# Designing an antibody against 3-hydroxyacyl-CoA dehydrogenase type-2

The target is 3-hydroxyacyl-CoA dehydrogenase type-2 from Colletotrichum: MKIEGRTFIVTGGASGIGRGCVNMVILNGGNAAVIDTNSDLGASAATELGTSMKFLHCDINITQSVTNAIKAAVDWAKEAGKPIGGIITAAGIGHSCVARKLNLLDAERVPCSYEHIETVLNVNLRGTLDPIRQLLPHLASVSPEGRDGERVL

The starting antibody Fv, with each chain numbered sequentially, is: VH: EVKLVESGGGLVQPGGSLRLACATSGFTFSNYGMSWVRQPPGKALEWLGFIRNKENSYTTEYSASVKGRFTISRDNSQSSLYLQMNTLRAEDSATYYCARMALFLIGVINYWGQGTLVTVSA VL: DIVMTQSPSSLAVSAGEKVTMNCKSSQSLDDNFYFVMTLAWYQQKPGQSPKLLIYWGKMRASGVPDRFTGSGSGTDFALTISSVQAEDLAVYYCKQSRDLFTFGGGTKLEIK

Structure prediction before any mutation:
């Protein structure tokens, strides 16, 4: 996987394993488009990471928010002259919002509600698939050179 | 603009106590870990301890040289950091710096106050 | 406790000369969770507070001139100034952040 000269989209990149991925991208000469929900953290980080990182606020549960963030990341990659090299989907309950919420029985030993189950599925599964789904059309419009195996999902 | 302003330094007798304060502005204080670092006149920098950010439950760590005598605390509603120094000794004489730890630049101190002088002398 | 040893303790050079100062840790400073070297360099000019120069072993902080280069890995690190300027008069400290924080003893750079 080539990192130098490329932009990587990292969902959940503000903390945990996602932040480790961001560090690796930057250390290897790439740019990181960090997609996360914590706007205060993002604003605070902007002055630390300079032009190698862009923070893009996104509520992973809201498709329009994902659409806007993916478009902004692609536009930033064009402006920086560092084409999209891949997407790293590190967002999920298993890091910052994992939960106690993926508990099929609650503390009173009754089955979790369908609403609780759906909340966990929406965050982990849809929150992984939707950013990828939204990125794919943008990759398809890139030159054949860009399609030839230097991108990672 | 990030600002860190230490206060509370001065002359104190051995065995005495002193409380330093660091007033902060220009950033969301609770998002950042904070350190205290001292420097005796003409000597090297010495890290004393830090207090973690909100995400890490504001826990503290101390160097062996001050553990048990010094206590770091923060008042997030006043955006202020404190150092309580007890059982002071002559070797605690130094300039004391308030320092902000970076959020994304792991392991980095990227902002420093001007320092406040503490002199422990009979 | 990780011990940080800097050498030399002081040196003096003419403006325009290349200098290299060293920092050695008692344990590896690799971080396998964040994938960085947990080593930073700080510059302290006379009468001033310290200022970050290099983070993660080799990355220049914002506003730091190209003449400053960090290198090394594991336990052995170096700071190189390719063409020393008069304003580089300072004490240079390395600091580990692998296990809490520890500063080295410093290297004092003087300009002849």
């Amino acid at each position: 996987m080539k990192i130098e000269g490329r932009t990587f989209i990292v969902t959940g990149g503000a903390s945990g394993i996602g932040r480790g991925c961001v560090n690796m991208v930057i250390l290897n000469g790439g740019n990181a488009a960090v997609i996360d929900t914590n706007s205060d953290l993002g604003a605070s980080a902007a002055t630390e990471l300079g032009t190698s990182m862009k923070f893009l606020h996104c509520d992973i549960n809201i498709t329009q928010s994902v659409t806007n963030a993916i478009k902004a990341a692609v536009d930033w990659a064009k402006e920086a002259g560092k084409p999209i090299g891949g997407i790293i989907t590190a967002a999920g309950i298993g890091h910052s919002c994992v939960a106690r919420k993926l508990n099929l029985l609650d503390a009173e030993r009754v089955p979790c509600s369908y609403e609780h189950i759906e909340t966990v599925l929406n965050v982990n599964l849809r929150g992984t698939l939707d950013p990828i789904r939204q990125l794919l059309p943008h990759l398809a419009s890139v030159s054949p050179e860009g399609r030839d195996g230097e991108r990672v999902l | 603009e990030v600002k860190l302003v230490e206060s509370g330094g001065g002359l104190v007798q051995p065995g005495g106590s002193l409380r330093l304060a660091c007033a902060t502005s220009g950033f969301t204080f609770s998002n950042y870990g904070m350190s205290w670092v001292r420097q005796p006149p003409g000597k090297a920098l010495e890290w004393l301890g830090f207090i973690r950010n909100k995400e890490n439950s504001y826990t503290t760590e101390y160097s062996a040289s001050v553990k048990g005598r010094f206590t770091i605390s923060r008042d997030n509603s006043q955006s202020s950091l404190y150092l309580q120094m007890n059982t002071l000794r002559a070797e605690d004489s130094a300039t004391y710096y308030c320092a902000r730890m970076a959020l994304f630049l792991i392991g980095v101190i990227n902002y420093w106050g001007q320092g406040t002088l503490v002199t422990v002398s009979a | 406790d990780i011990v940080m040893t800097q050498s030399p303790s002081s040196l003096a050079v003419s403006a325009g000369e290349k200098v290299t100062m060293n920092c050695k840790s008692s344990q590896s400073l690799d971080d396998n969770f964040y994938f960085v070297m947990t080593l930073a360099w700080y510059q302290q000019k006379p009468g001033q507070s310290p200022k970050l120069l290099i983070y993660w072993g080799k990355m220049r902080a914002s506003g730091v001139p190209d003449r400053f280069t960090g290198s090394g890995s594991g336990t052995d690190f170096a700071l190189t100034i390719s063409s020393v300027q008069a304003e580089d008069l300072a004490v240079y400290y390395c600091k580990q952040s692998r296990d809490l924080f520890t500063f080295g003893g410093g290297t004092k750079l003087e300009i002849k």

All structures and binding outcomes here are computed predictions, not measurements.

## The heavy CDR3 and the light loops

Problem: Heavy I106L and light K58Q replace residues that rest against target Arg19 and Leu27, respectively. How does binding change?

Solution: Predicted binding erodes, and the starting design remains the baseline. The variant has no reliably modelled position, so contacts cannot show which substitution is responsible.

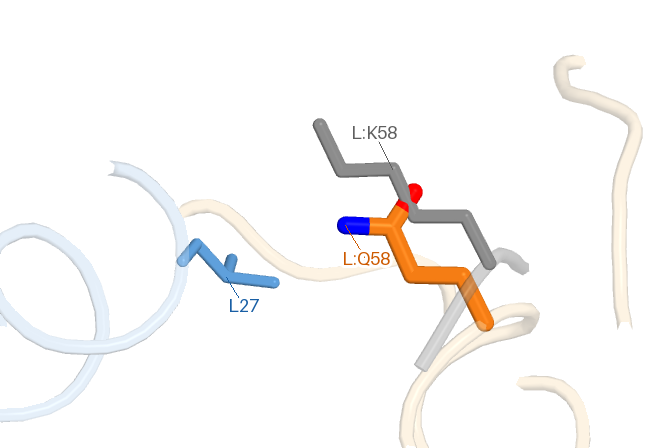
Light K58Q beside target Leu27, with the old side chain gray, the new one orange and the target blue. In every panel, a dashed line is a polar contact in that particular model; the text follows the consensus of the predictions, so the two can differ.

Problem: Heavy Phe104 contacts target Ala14, Arg19, Leu41, Ala45 and Leu49, and its backbone hydrogen-bonds to Glu48. Light Gly57 makes no lasting contact. Are heavy F104Y and light G57A likely to make the antibody stickier?

Solution: Yes, it is predicted to be far stickier, and both substitutions enter the baseline. Heavy Tyr104 keeps most of the packing and adds hydrogen bonds to target Asn23 and Arg19. Light Ala57 stays out of contact, while light Tyr55 and Trp56 gain packing against target Leu49. The new hydroxyl probably helps by reaching polar partners beside a hydrophobic patch, though an indirect effect of light G57A is possible.

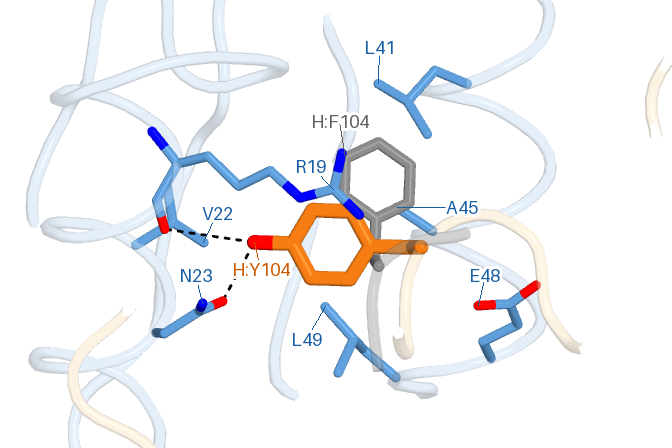
Heavy F104Y among target Arg19, Asn23, Leu41, Ala45, Glu48 and Leu49.

Problem: Light Tyr34 lies against target Arg19 and hydrogen-bonds through its backbone to Asn23, while light Val36 touches target Asn23 and Leu27. Is light Y34T with V36M affinity-enhancing, affinity-reducing or neutral?

Solution: It is predicted to be strongly affinity-reducing, and no convincing complex emerges. Threonine may be too small to cover the arginine, or methionine too long for valine's space.

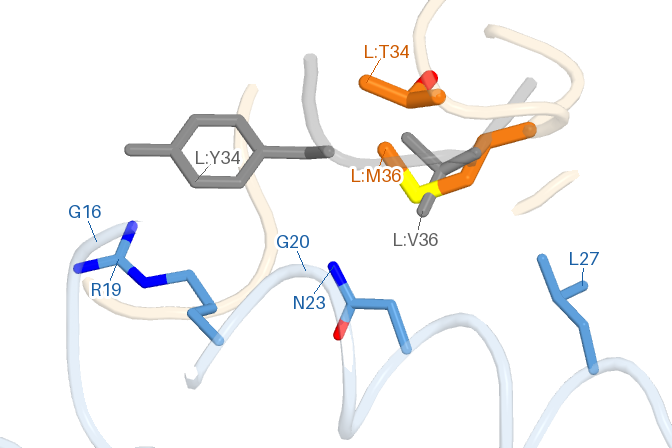
Light Y34T and V36M near target Arg19, Asn23 and Leu27.

Problem: Heavy Ile106 grazes target Arg19, light Phe33 grazes target Gly20, and light Met59 contacts target Ile26 and Leu27. Does heavy I106V with light F33L and M59I improve binding, or is it a liability?

Solution: It is a predicted liability. Heavy Val106 still brushes target Arg19, but light Leu33 loses touch and light Ile59 reaches only target Leu27. These shorter side chains may simply cover less surface.

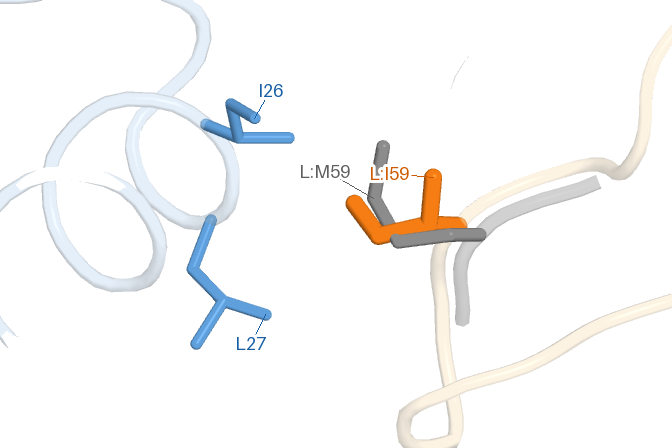
Light M59I beside target Ile26 and Leu27.

Problem: Heavy A102G trims a residue that skims target Glu48, and heavy Y104F removes the hydroxyl from the ring beside target Arg19 and Asn23. Is this variant predicted to bind more strongly?

Solution: No, it is predicted to bind far more weakly, and its placement is uncertain. Lost hydrogen bonds and a loop loosened by glycine could both contribute.

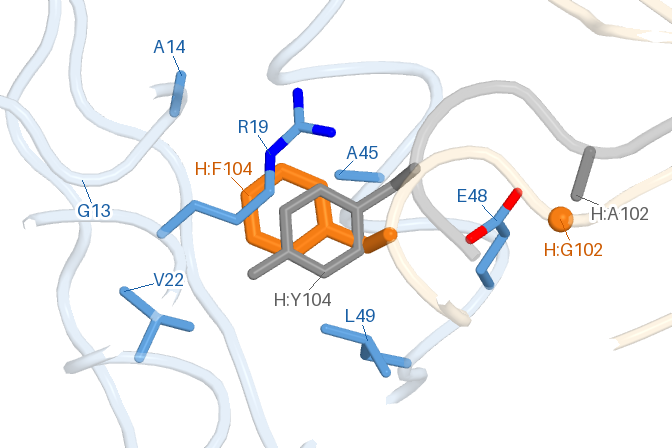
Heavy Y104F and A102G near target Arg19, Ala45, Glu48 and Leu49.

## The edges of the interface

Problem: Heavy Asn31 just reaches target Asp40. Heavy Leu103 contacts target Leu41 and Ser44, with its backbone bonded to Glu48. Do heavy N31Q and L103A sacrifice binding strength?

Solution: No, computed strength improves, and both are carried forward. Heavy Gln31 packs against and hydrogen-bonds to target Asp40, plausibly thanks to its extra length. Heavy Ala103 gives up leucine's packing but keeps the backbone bond, suggesting that bulk is unnecessary here.

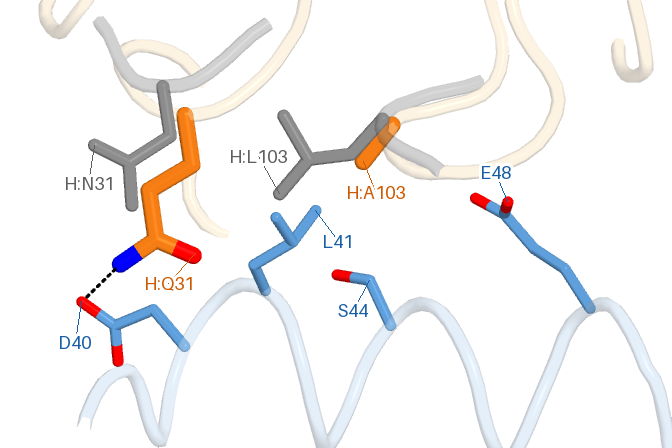
Heavy L103A and N31Q with target Asp40, Leu41, Ser44 and Glu48.

Problem: Heavy Q31N reverts the residue bonded to target Asp40, while light F33Y and the framework substitution light Y55F alter rings touching target Gly16 and Leu49, respectively. What happens to binding?

Solution: Predicted binding gets a boost, and all three enter the baseline. Heavy Asn31 loses the hydrogen bond, light Tyr33 skims target Gly16 and Gly20, and light Phe55 stays against target Leu49. These contacts do not explain the gain, but the bond to target Asp40 appears dispensable.

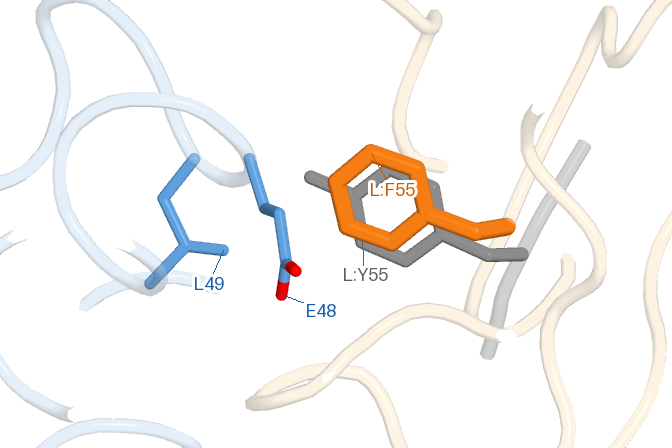
Light Y55F beside target Glu48 and Leu49.

## Around target Glu48 and Leu49

Problem: Heavy Leu105 sits against target Glu48 and Leu49, bonding to the glutamate through its backbone, and heavy Ile106 contacts target Arg19. Are heavy L105G and I106V likely to make the antibody stickier?

Solution: No, it is expected to be far less sticky, with no dependable bound arrangement. Glycine removes a hydrophobic side chain and adds flexibility, which may unsettle the loop's backbone bonds.

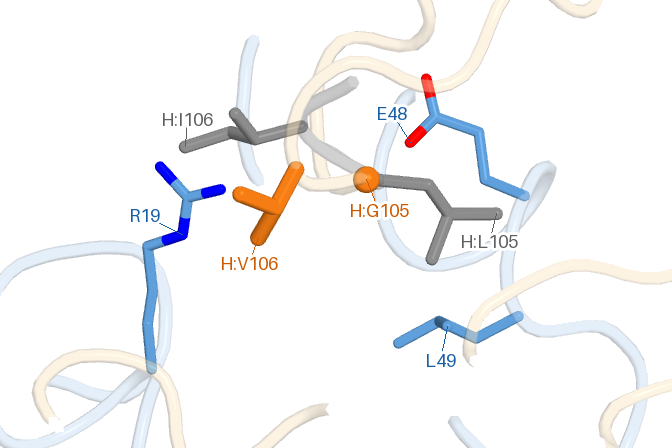
Heavy L105G and I106V with target Arg19, Glu48 and Leu49.

Problem: Heavy L105I and light F55Y both alter residues touching target Leu49. Would you classify this variant as affinity-enhancing, affinity-reducing or neutral?

Solution: It is about neutral in the prediction, so the baseline stands. Both residues keep their contacts. Isoleucine seems to supply the same hydrophobic bulk as leucine, and the hydroxyl at light position 55 seems to matter little.

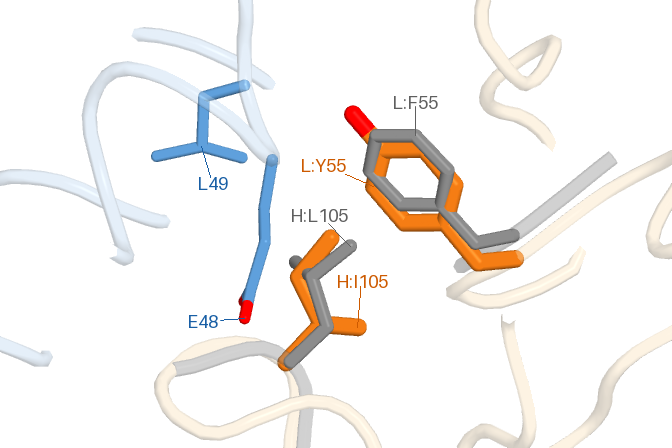
Heavy L105I and light F55Y beside target Glu48 and Leu49.

Problem: The side chain of heavy Tyr104 hydrogen-bonds to target Asn23 and the Arg19 backbone, whereas light Tyr33 brushes target Gly16 and Gly20. Does heavy Y104F with light Y33F improve binding, or is it a liability?

Solution: It is a large predicted liability. Heavy Phe104 keeps its backbone bonds and much of the packing but loses the side-chain bonds, and light Phe33 grazes target Gly20. Because the light residue is so peripheral, the missing heavy-chain hydroxyl is the likelier cause.

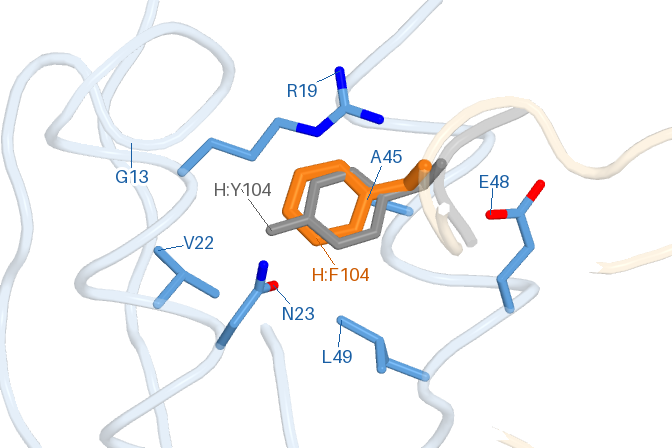
Heavy Y104F among target Arg19, Val22, Asn23, Ala45 and Leu49.

Problem: Heavy L105F puts a ring where leucine meets target Glu48 and Leu49, and light Y33F alters the ring skimming target Gly16 and Gly20. Is stronger binding predicted?

Solution: No, modelled binding is far weaker, and the antibody cannot be placed reliably. Since isoleucine appears to fit at heavy position 105, phenylalanine may be too bulky.

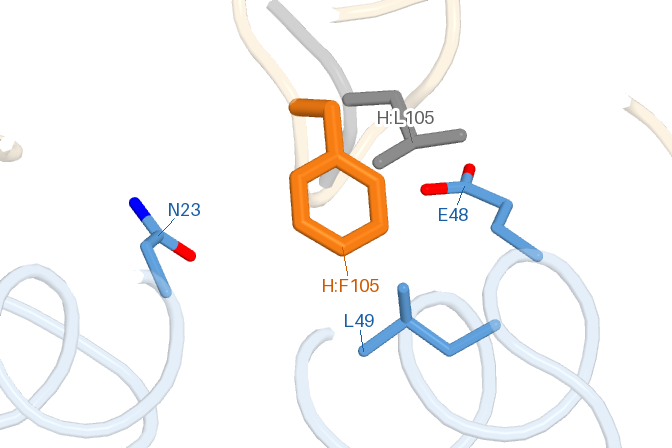
Heavy L105F near target Asn23, Glu48 and Leu49.

## Across the two target helices

Problem: Heavy L105A shortens the side chain on target Glu48 and Leu49, and light Y34F changes the residue contacting target Arg19 and Asn23. Does the pair sacrifice binding strength?

Solution: Yes, predicted strength drops, and the antibody shifts on the target. Heavy Ala105 keeps its backbone bond but loses its packing, while light Phe34 retains tyrosine's contacts. The lost packing is therefore the more plausible cause.

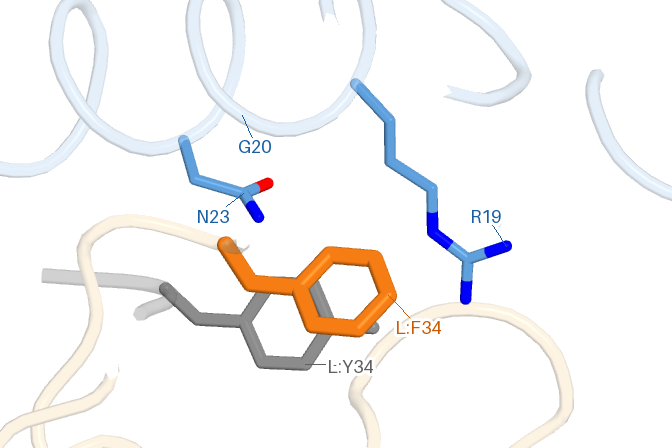
Light Y34F beside target Arg19, Gly20 and Asn23.

Problem: Heavy Y104L replaces the ring spanning target Arg19 and Leu49. Light Y33L and F55I replace rings near target Gly16 and on target Leu49, respectively. How does binding respond?

Solution: Predicted binding erodes sharply, leaving no trustworthy complex. Leucine at heavy position 104 offers neither a flat face nor a hydroxyl, a likely cost, though the light substitutions may share the blame.

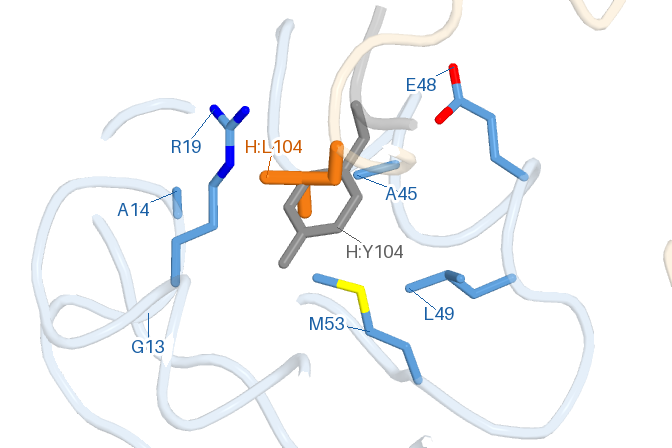
Heavy Y104L among target Ala14, Arg19, Ala45, Glu48 and Leu49.

Problem: Heavy Tyr104 and Leu105 both touch target Leu49 and bond to target Glu48 through their backbones. Are heavy Y104P and L105I likely to make the antibody stickier?

Solution: No, it is predicted to be much less sticky, and its position is unresolved. Heavy L105I appears tolerated in an earlier variant, so suspicion falls on proline, which lacks both the aromatic ring and the backbone NH that can bond to a glutamate.

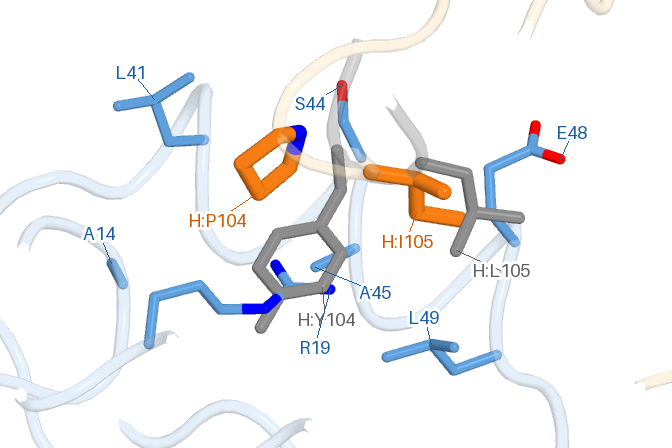
Heavy Y104P and L105I near target Arg19, Leu41, Glu48 and Leu49.

Problem: Heavy L105N changes the leucine on target Glu48 and Leu49, and light Y34S changes the tyrosine on target Arg19. Is the variant affinity-enhancing, affinity-reducing or neutral?

Solution: It is computed to be strongly affinity-reducing, with no clear binding geometry. Small polar side chains probably cannot replace the packing surfaces of leucine and tyrosine.

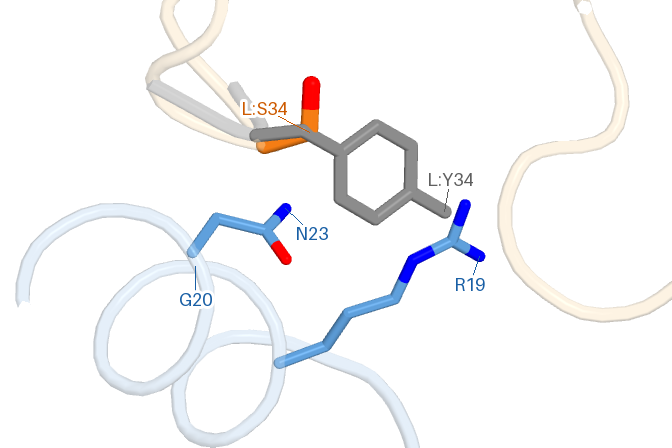
Light Y34S near target Arg19, Gly20 and Asn23.

Problem: Heavy Y104F, heavy I106T and light Y34F all alter residues lying against target Arg19. Do they improve binding, or are they a liability?

Solution: Together they are a major predicted liability. Heavy Thr106 gains a hydrogen bond to target Arg19 and light Phe34 keeps its contacts, but heavy Phe104 loses the bonds to target Arg19 and Asn23. The new bond apparently cannot offset the losses.

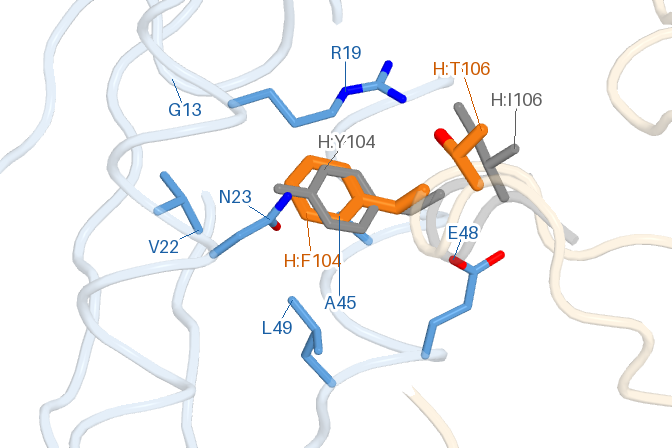
Heavy Y104F and I106T with target Arg19, Val22, Asn23 and Glu48.

Problem: Heavy Ala103 meets target Glu48 through its backbone, and light Tyr34 contacts target Arg19 and Asn23. Is heavy A103E with light Y34L predicted to bind more strongly?

Solution: No, it is predicted to bind more weakly. Heavy Glu103 adds packing against target Leu41 and a hydrogen bond to Ser44, and light Leu34 keeps tyrosine's partners, but heavy Tyr104 loses its bond to the target Arg19 backbone. That loss, the missing light-chain ring, or a negative charge near target Asp40 and Glu48 could be responsible.

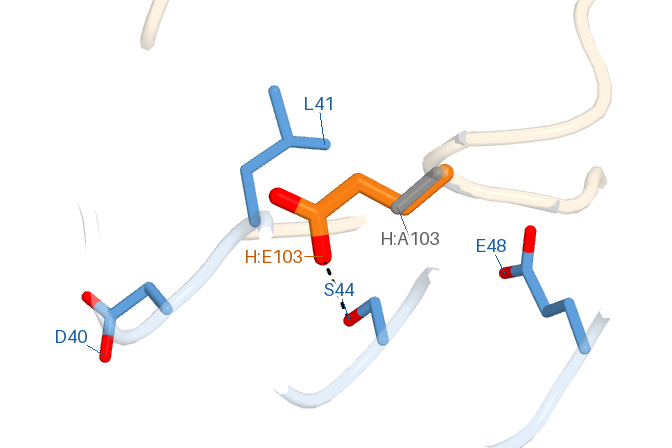
Heavy A103E beside target Asp40, Leu41, Ser44 and Glu48.

## The whole interface

The best design carries heavy L103A and F104Y with light F33Y, Y55F and G57A. It is predicted to bind far better than the start, with moderate confidence in the modelled interface.

Its sequence is: VH: EVKLVESGGGLVQPGGSLRLACATSGFTFSNYGMSWVRQPPGKALEWLGFIRNKENSYTTEYSASVKGRFTISRDNSQSSLYLQMNTLRAEDSATYYCARMAAYLIGVINYWGQGTLVTVSA VL: DIVMTQSPSSLAVSAGEKVTMNCKSSQSLDDNYYFVMTLAWYQQKPGQSPKLLIFWAKMRASGVPDRFTGSGSGTDFALTISSVQAEDLAVYYCKQSRDLFTFGGGTKLEIK

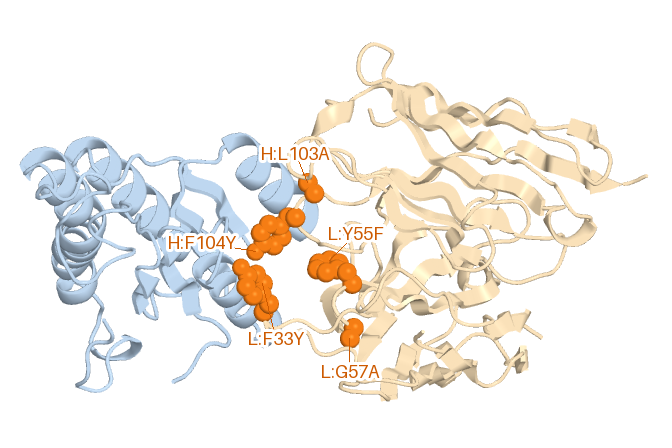
The final complex, with the target pale blue, the antibody pale orange and side chains that differ from the start as orange spheres.

The predictions favor a heavy CDR3 that bridges two target helices, one bearing Arg19 and Asn23 and the other Glu48 and Leu49. Tyrosine suits heavy position 104, where it combines ring packing with hydrogen bonds, and the backbone of heavy residues 103 to 105 should stay available to target Glu48. Heavy position 105 favors leucine or isoleucine, position 106 does best with isoleucine among the variants tried, and alanine suffices at 103.

On the light chain, the favored design keeps Tyr34 against target Arg19, an aromatic ring at position 55 against target Leu49, and Met59 across target Ile26 and Leu27. Light Phe35, Val36, Trp56 and Lys58 complete the packing along the first helix.

Because the substitutions come in combinations, the warnings are inferences. The predictions argue against replacing heavy Tyr104, against tiny, polar or aromatic residues at heavy position 105, and against removing the ring at light position 34. They also discourage adding a hydrogen bond at the edge if the central ones are lost along the way.